# Mutating a minibinder against a Streptomyces GPP34 family phosphoprotein

Target, a GPP34 family phosphoprotein from Streptomyces, possibly one domain of it: MRDMLSYLAAALPSPTGPQARLLALQCALRADDRGRTQLPPGLLRGMHLHGEGMWWRELEQAHWLHRPPLSSTNRAATQLLDATLLSPRPGRRGRARAADWALRTASAPALRNQGPGLQLAAVALAVHVSPGTASGTADAGQVARSCGLTGDQLITALEQLATTGVLNAWTLDAAMDDLAWQTVRQ

Starting minibinder, 67 residues: SEEEFIEAFEDVLKEKLGDKAEDVISSKDLIIKLDDFGKDEIMEMFYESPGSLEVYADFFIEELENQ

Folding the sequences together gives this model.
């Protein structure tokens, strides 16, 4: 998961919105070995990514994916333009589990009404927390880039995550750019 | 199998809706709504990661409540 988020941060332009970043993650993790995906329409609607939003255009312009013409069922079929990012990744089962984990993390009850920026920030932090632990540490610049945020926007997102209860506490050592946080134990 | 998936999804709906689940599950439109939701795409991933139905059920219920 961390490797995929780092790749997305490098591959997508900085202005790319959080909707597009969440969508790109799901497309990559759900793709078959040839980079093809059909996203469940109910998943897109639940993520508020259905229809012809700017997130599709952002990903195509970034050369992340190609959308074939709409089918008669209007299903969201996609083709990754660089399927080599899937290798030497975990196999299809490991990617499926990561896709479900990312969806559950972004769609947690505390985050459902908080918007995609906060949802993406929650995923970006959660990838640094080892299973069975309740704390994480990371470079604040790396986390901000993974979300498409400035440092100030990251601080705002951390304050909001603490207000929702997703984070219990956080600290930032600005001299070392070290971010540390505590979560509610899963 | 498709039957195993539908039974698992119905079980999650029963857990989340309690007594109200029968109105949804016994609806003659349930299969049509599941197809529109993306049953085939979800089933494809379900066998690789069976624990994910909770979120899909939450989204499905939200759509029903908005109709």

The target site is rich in arginine. Its stretch from Gln38 to Gly46 offers exposed backbone, nonpolar surface at Pro40 and Leu43, and a positive charge at Arg45. Target Arg30, Arg75, Arg112 and a helical face bearing Arg93, Asp100 and Leu103 also take part. The acidic starting binder meets this surface mainly with helices 3, 4 and 5.

Every structure and binding outcome here is computed, not measured. Each mutation is made in the working design, the best one so far, and compared with it.

## Design 1: p.Asp36Tyr

The model suggests that p.Asp36Tyr leaves affinity for the target higher than before. Binder Asp36, in helix 3, makes a salt bridge and a backbone hydrogen bond to target Arg45. Tyrosine keeps the hydrogen bond and trades the salt bridge for packing. Aromatic rings lie well against arginine, and binder Glu63 already offers Arg45 a negative charge, so the ring may be more useful than a second acid. The mutation is carried forward.

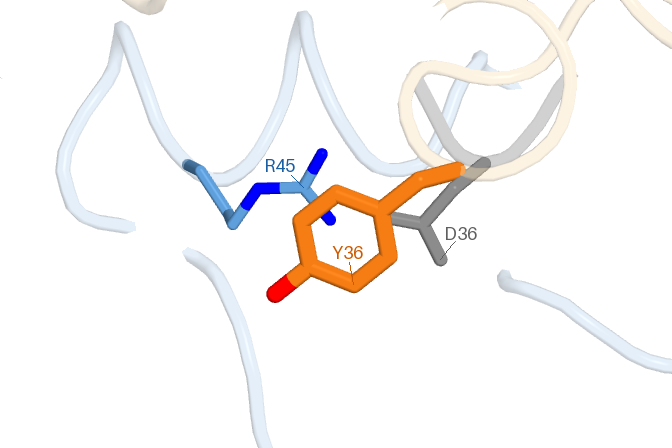
Close-up of p.Asp36Tyr, with the old side chain gray, the new one orange and target Arg45 blue. Here and below, any dashes link polar atoms that lie close in one sampled model; the description keeps to bonds found in a majority of the models.

## Design 2: p.Asp35Glu

Were the binder to take on p.Asp35Glu, the predicted result would be an improvement in binding. In the working design, Asp35 of helix 3 has no steady partner on the target, and the longer glutamate only grazes target Arg75. Elsewhere, binder Val55 regains packing against target Arg104. Bringing the charge nearer Arg75 may help, though so light a contact explains little. The working design now carries Glu35 and Tyr36.

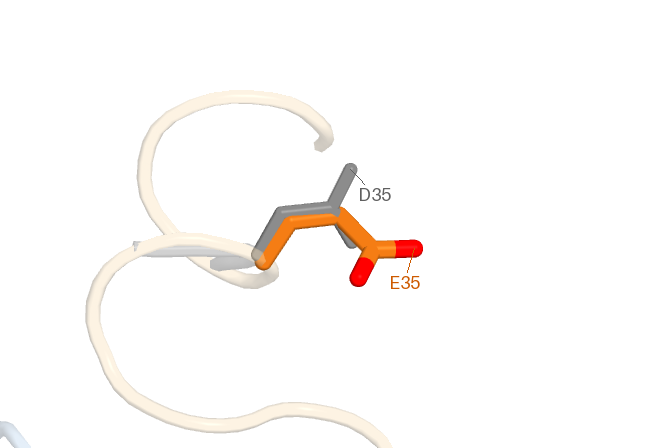
Close-up of p.Asp35Glu, with no target residue near enough to draw.

## Design 3: p.Glu54Asp

When you put p.Glu54Asp into the binder, predicted affinity falls. Binder Glu54, in helix 5, only brushes target Arg104, whereas aspartate forms a salt bridge with it. However, binder Glu44 loses its salt bridge to target Arg92, and binder Ser52 its hydrogen bond to target Asp100. These losses may outweigh the new pair. Glu54 stays.

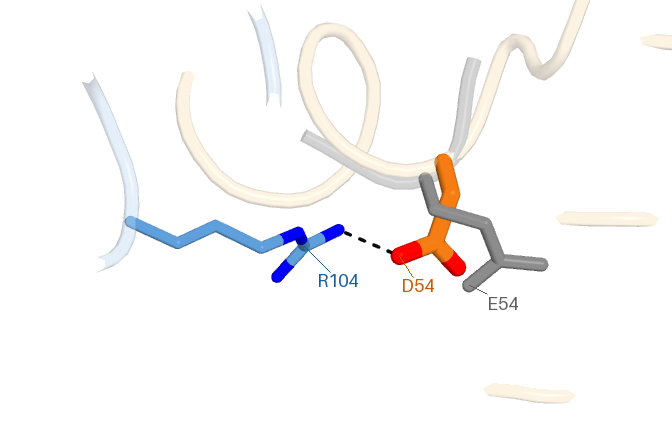
The p.Glu54Asp mutation beside target Arg104.

## Design 4: p.Glu63Ala

The model suggests that p.Glu63Ala leaves affinity far lower than before. Binder Glu63, in helix 5, forms a salt bridge with target Arg45, which the short, neutral alanine hardly reaches. Binder Tyr36 also loses its backbone hydrogen bond to that arginine, so the glutamate may help hold Arg45 in position. The working design is unchanged.

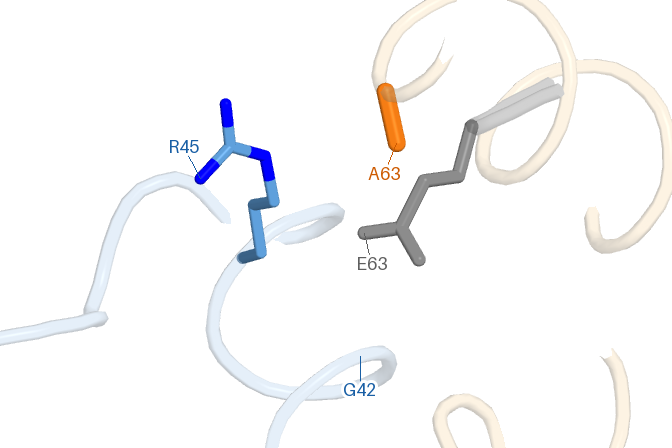
The p.Glu63Ala mutation with target Gly42 and Arg45.

## Design 5: p.Glu63Lys

Were the binder to take on p.Glu63Lys, the expected result would be a large loss of binding. A positive side chain replaces the acid paired with target Arg45. Repulsion is a plausible cause, but the binder cannot be placed reliably, so there are no new contacts to read. The mutation is dropped.

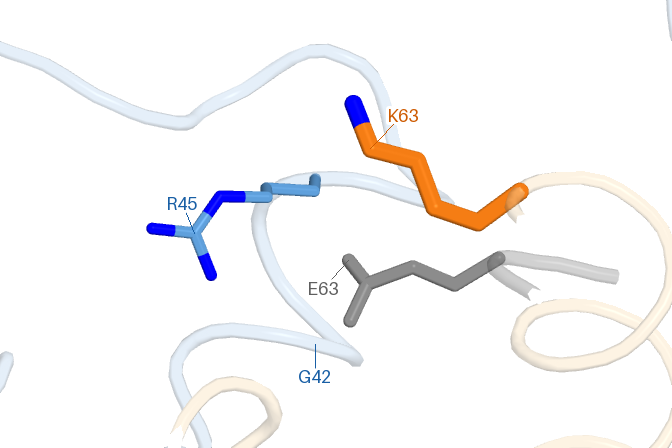
The p.Glu63Lys mutation with target Gly42 and Arg45.

## Design 6: p.Glu63Tyr

With p.Glu63Tyr in the binder, computed affinity falls sharply. The ring rests against target Arg45 in place of the salt bridge, and binder Tyr36 loses both its packing and its hydrogen bond there. Swapping an acid for a ring helps at binder position 36, but here it appears to remove a charge that Arg45 still needs. Glu63 stays.

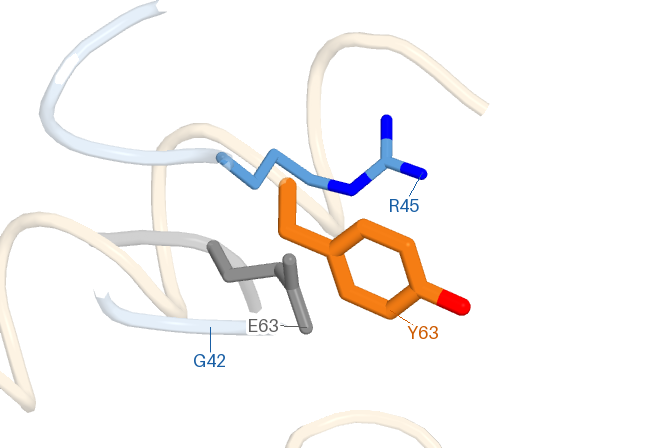
The p.Glu63Tyr mutation with target Gly42 and Arg45.

## Design 7: p.Phe37Met

The model suggests that p.Phe37Met leaves affinity much lower. Binder Phe37, in helix 3, lies against target Pro40 and Gly42 and shares a hydrogen bond with Gly42, backbone to backbone. Methionine keeps only the Gly42 packing. The binder shifts, and its Tyr36 moves from target Arg45 to Pro41 and Gly42. A flexible chain seems unable to seat this helix as the ring does, and Phe37 is retained.

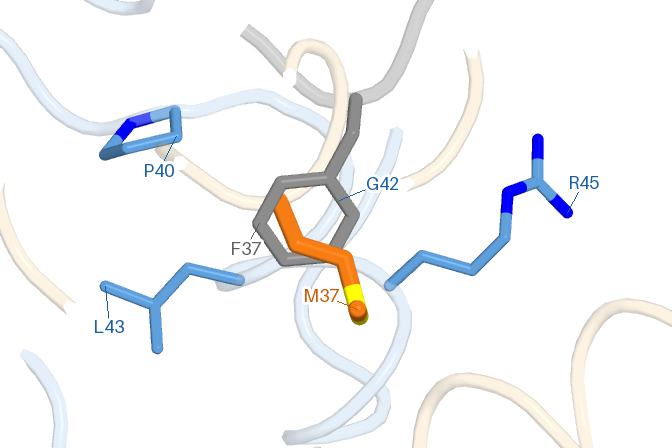
The p.Phe37Met mutation among target Pro40, Gly42, Leu43 and Arg45.

## Design 8: p.Glu41Val

Were the binder to take on p.Glu41Val, predicted binding would be far weaker. Binder Glu41, in helix 4, runs along target Gln38, Leu39 and Pro40 and forms a salt bridge with Arg75. Valine has neither the reach nor the charge, and merely skims target Arg30 and Pro40. The binder repositions, losing the backbone hydrogen bonds of its Tyr36 and Phe37. The mutation is set aside.

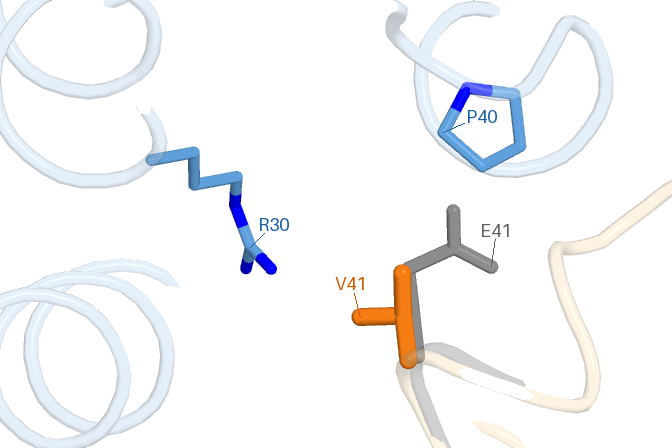
The p.Glu41Val mutation near target Arg30 and Pro40, with the old binder laid onto the new pose.

## Design 9: p.Phe37Ile

When you put p.Phe37Ile into the binder, modelled affinity drops steeply. Like methionine, isoleucine still touches target Gly42 but gives up the backbone hydrogen bond and the packing against target Pro40. The pose again shifts, taking binder Tyr36 off target Arg45. Both replacements are hydrophobic, which suggests that the flat aromatic shape is what matters. Phe37 stays.

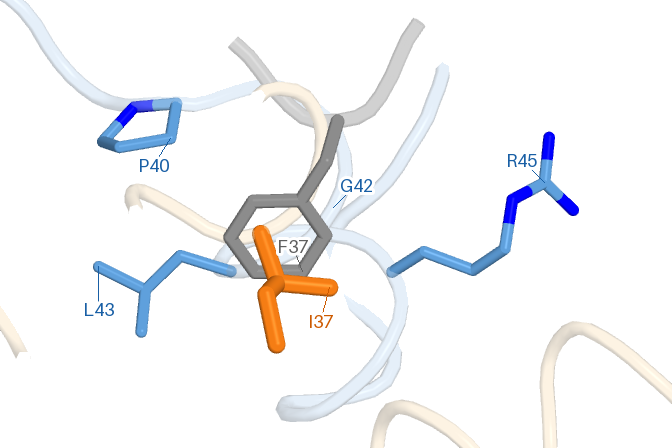
The p.Phe37Ile mutation among target Pro40, Gly42, Leu43 and Arg45.

## Design 10: p.Glu48Leu

The model suggests that p.Glu48Leu leaves affinity far below that of the working design. Binder Glu48, in helix 4, sits against target Arg92 and makes a backbone hydrogen bond to Arg93. Leucine touches both arginines and target Ala96, but lacks that bond and the negative charge. Wider packing is probably a poor exchange for an acid beside two arginines. The mutation is not kept.

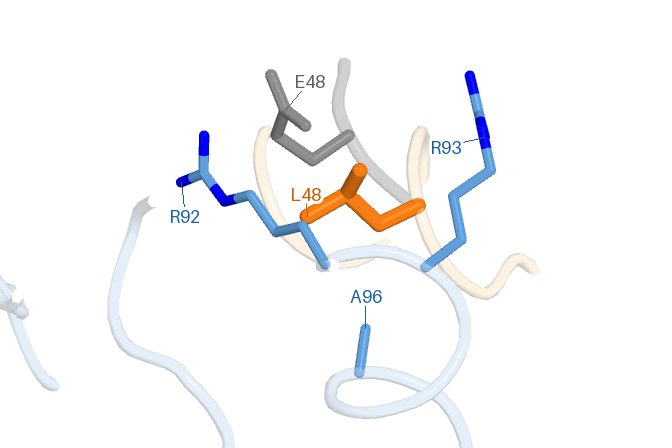
The p.Glu48Leu mutation with target Arg92, Arg93 and Ala96.

## Design 11: p.Glu41Lys

Were the binder to take on p.Glu41Lys, the computed result would be a large loss of binding. Lysine is long enough to stay against target Gln38 and Pro40, but it loses Leu39 and the Arg75 salt bridge. Binder Glu44 also parts from target Arg92. Taken with valine, this suggests that the position needs a negative charge, and that length alone is not enough. Glu41 stays.

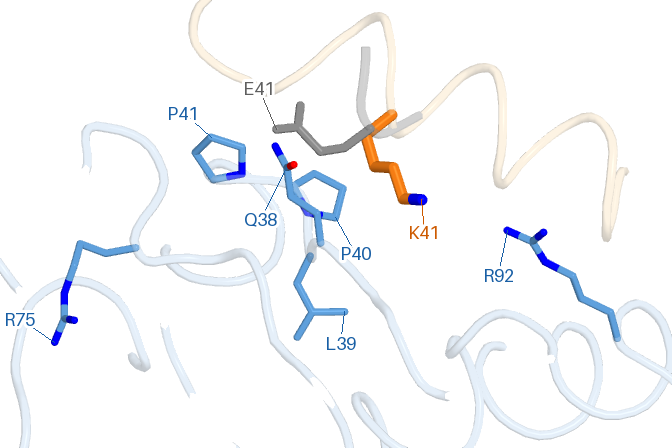
The p.Glu41Lys mutation with target Gln38 through Pro41, Arg75 and Arg92.

## Design 12: p.Ile42Tyr

Put p.Ile42Tyr into the binder and predicted affinity falls a long way. Binder Ile42, in helix 4, contacts target Pro40. Tyrosine adds packing with target Gly42 and Leu43 and a hydrogen bond to the Leu43 backbone. Meanwhile, binder Phe37 comes off target Pro40 and binder Glu41 off target Leu39, so the larger ring may crowd its neighbours. Ile42 is retained.

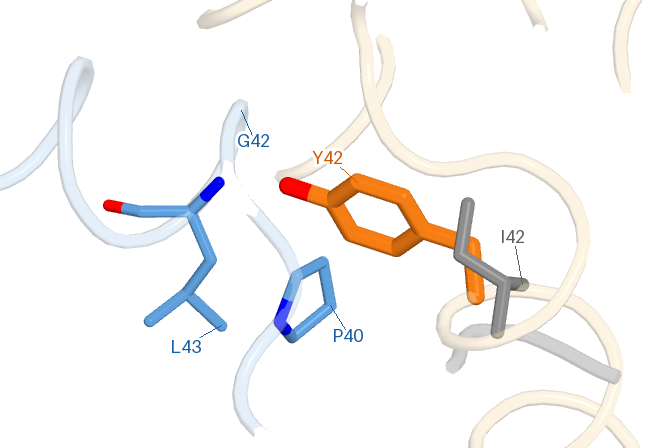
The p.Ile42Tyr mutation with target Pro40, Gly42 and Leu43.

## Design 13: p.Glu63Arg

The model suggests that p.Glu63Arg leaves affinity much lower than before. As with lysine, the acid facing target Arg45 becomes a base, and no trustworthy pose emerges. Alanine, lysine, tyrosine and arginine differ widely in shape, but none can form that salt bridge, making its loss the likeliest shared cause. The working design is unchanged.

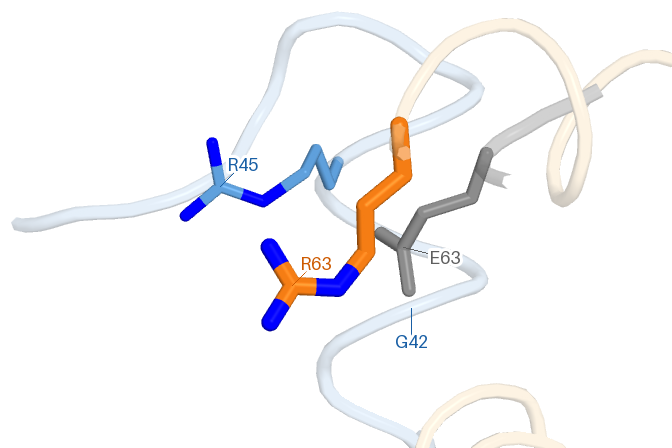
The p.Glu63Arg mutation with target Gly42 and Arg45.

## Design 14: p.Gly38Pro

Were the binder to take on p.Gly38Pro, the predicted result would be a severe loss of binding. Binder Gly38, in the loop between helices 3 and 4, makes only glancing contact with target Pro40 and Pro41. The variant's placement is too uncertain for contacts to explain the result. Proline restricts the backbone and may prevent a turn that glycine allows. Gly38 stays.

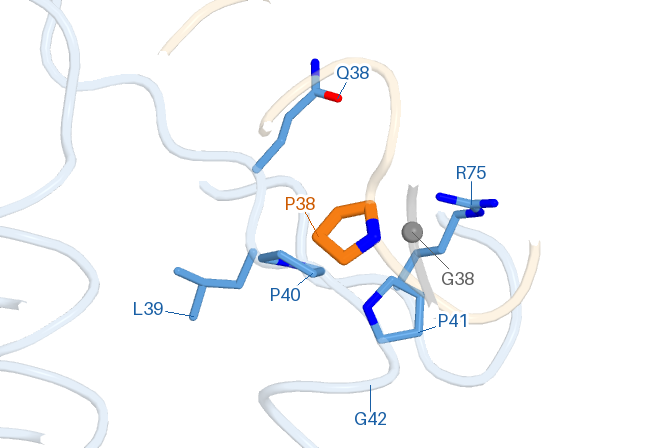
The p.Gly38Pro variant laid onto the earlier design's pose, with target Gln38 through Gly42 and Arg75.

## Design 15: p.Glu44Asp

When you put p.Glu44Asp into the binder, predicted affinity holds about level. Both acids form a salt bridge from binder helix 4 to target Arg92, whose long, flexible side chain can presumably accommodate the shorter partner. With no clear gain, the working design keeps Glu44.

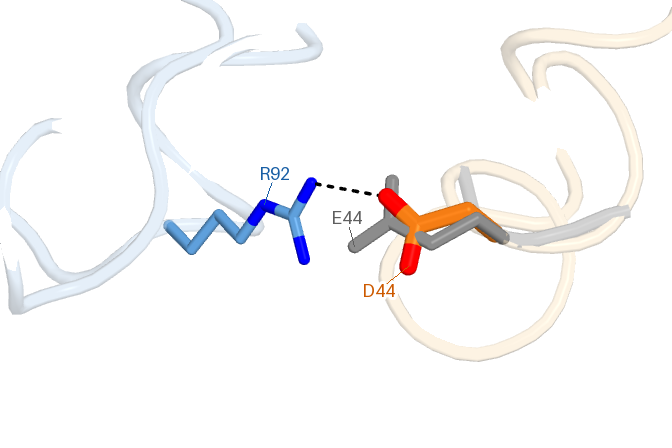
The p.Glu44Asp mutation beside target Arg92.

## Design 16: p.Tyr56Phe

The model suggests that p.Tyr56Phe leaves affinity lower than before. Binder Tyr56, in helix 5, hydrogen bonds to target Arg30 and nestles among Arg30, Pro40 and Leu43. Phenylalanine differs only by the missing hydroxyl, yet retains just the Leu43 contact. The hydroxyl therefore seems to position the ring as well as supply a bond. Tyr56 stays.

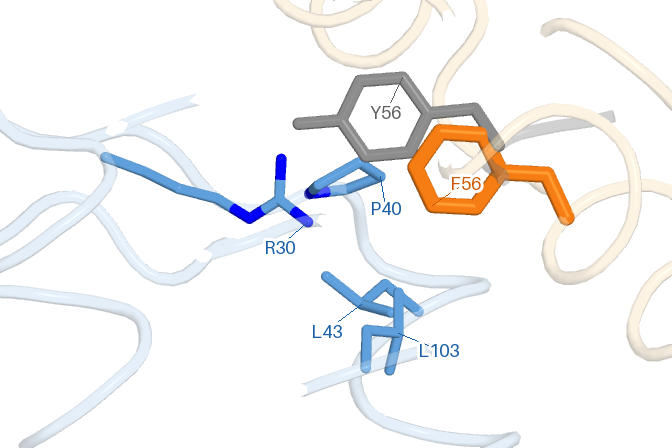
The p.Tyr56Phe mutation among target Arg30, Pro40, Leu43 and Leu103.

## Design 17: p.Glu48Gln

Were the binder to take on p.Glu48Gln, modelled binding would be much weaker. Glutamine keeps roughly the shape of glutamate and its contact with target Arg92, but the charge and the backbone hydrogen bond to target Arg93 are gone. This closer substitution supports the inference from leucine that the acid itself matters. The mutation is dropped.

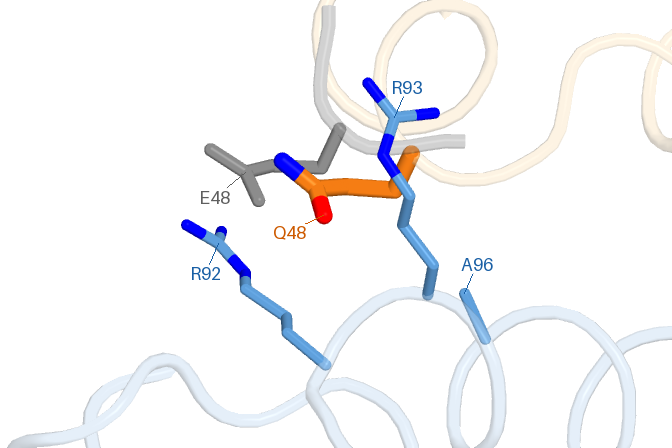
The p.Glu48Gln mutation with target Arg92, Arg93 and Ala96.

## Design 18: p.Met45Phe

With p.Met45Phe in the binder, computed affinity falls sharply. Binder Met45, in helix 4, leans on target Arg30, and phenylalanine reaches target Ala96 as well. However, target Asp100 loses its hydrogen bond with binder Ser52 and its packing with binder Val55. The rigid ring may disturb how neighbouring helix 5 sits. Met45 stays.

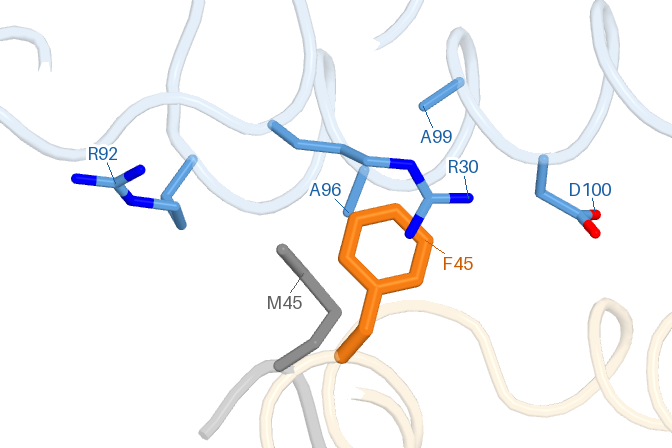
The p.Met45Phe mutation with target Arg30, Arg92, Ala96, Ala99 and Asp100.

## The final design and what the target wants

The best overall is design 2, which carries p.Asp35Glu and p.Asp36Tyr and is predicted to bind far better than the start, with a confidently modelled interface.

Final sequence: SEEEFIEAFEDVLKEKLGDKAEDVISSKDLIIKLEYFGKDEIMEMFYESPGSLEVYADFFIEELENQ

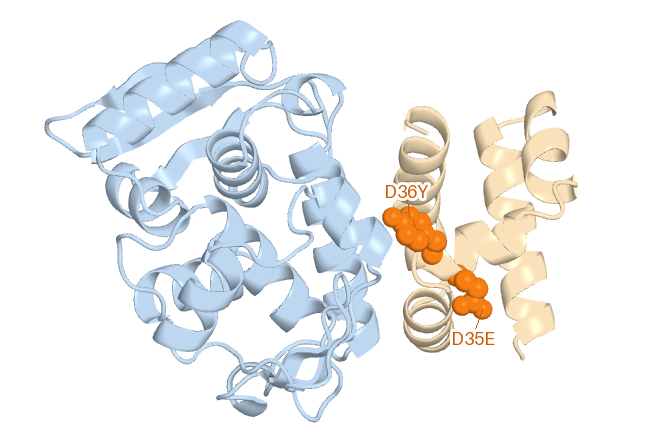
The whole final complex, with the target pale blue, the binder pale orange and the side chains from p.Asp35Glu and p.Asp36Tyr as orange spheres.

The predictions favor acids facing the target's arginines: binder Glu41 at Arg75, Glu48 beside Arg92 and Arg93, and Glu63 at Arg45. Either acid serves at binder position 44, while glutamate is preferred to aspartate at 35 and 54. Binder Glu62 also pairs with target Arg112, though no mutation tests it.

They also favor particular aromatic rings on the binder: Tyr36 against target Arg45, Phe37 over target Pro40 and Gly42, and Tyr56 with its hydroxyl at target Arg30. Binder Ile42 and Met45 add packing of moderate size, and binder Val55 and Phe59, both untested, cover target Leu103.

The changes to avoid in the binder are neutral or positive residues at 41 and 63, loss of the acid at 48, aliphatic replacements at 37, proline at 38, bulky rings at 42 or 45, and removal of the hydroxyl at 56. In these predictions, a new local contact seldom pays when it comes at the cost of existing salt bridges and hydrogen bonds.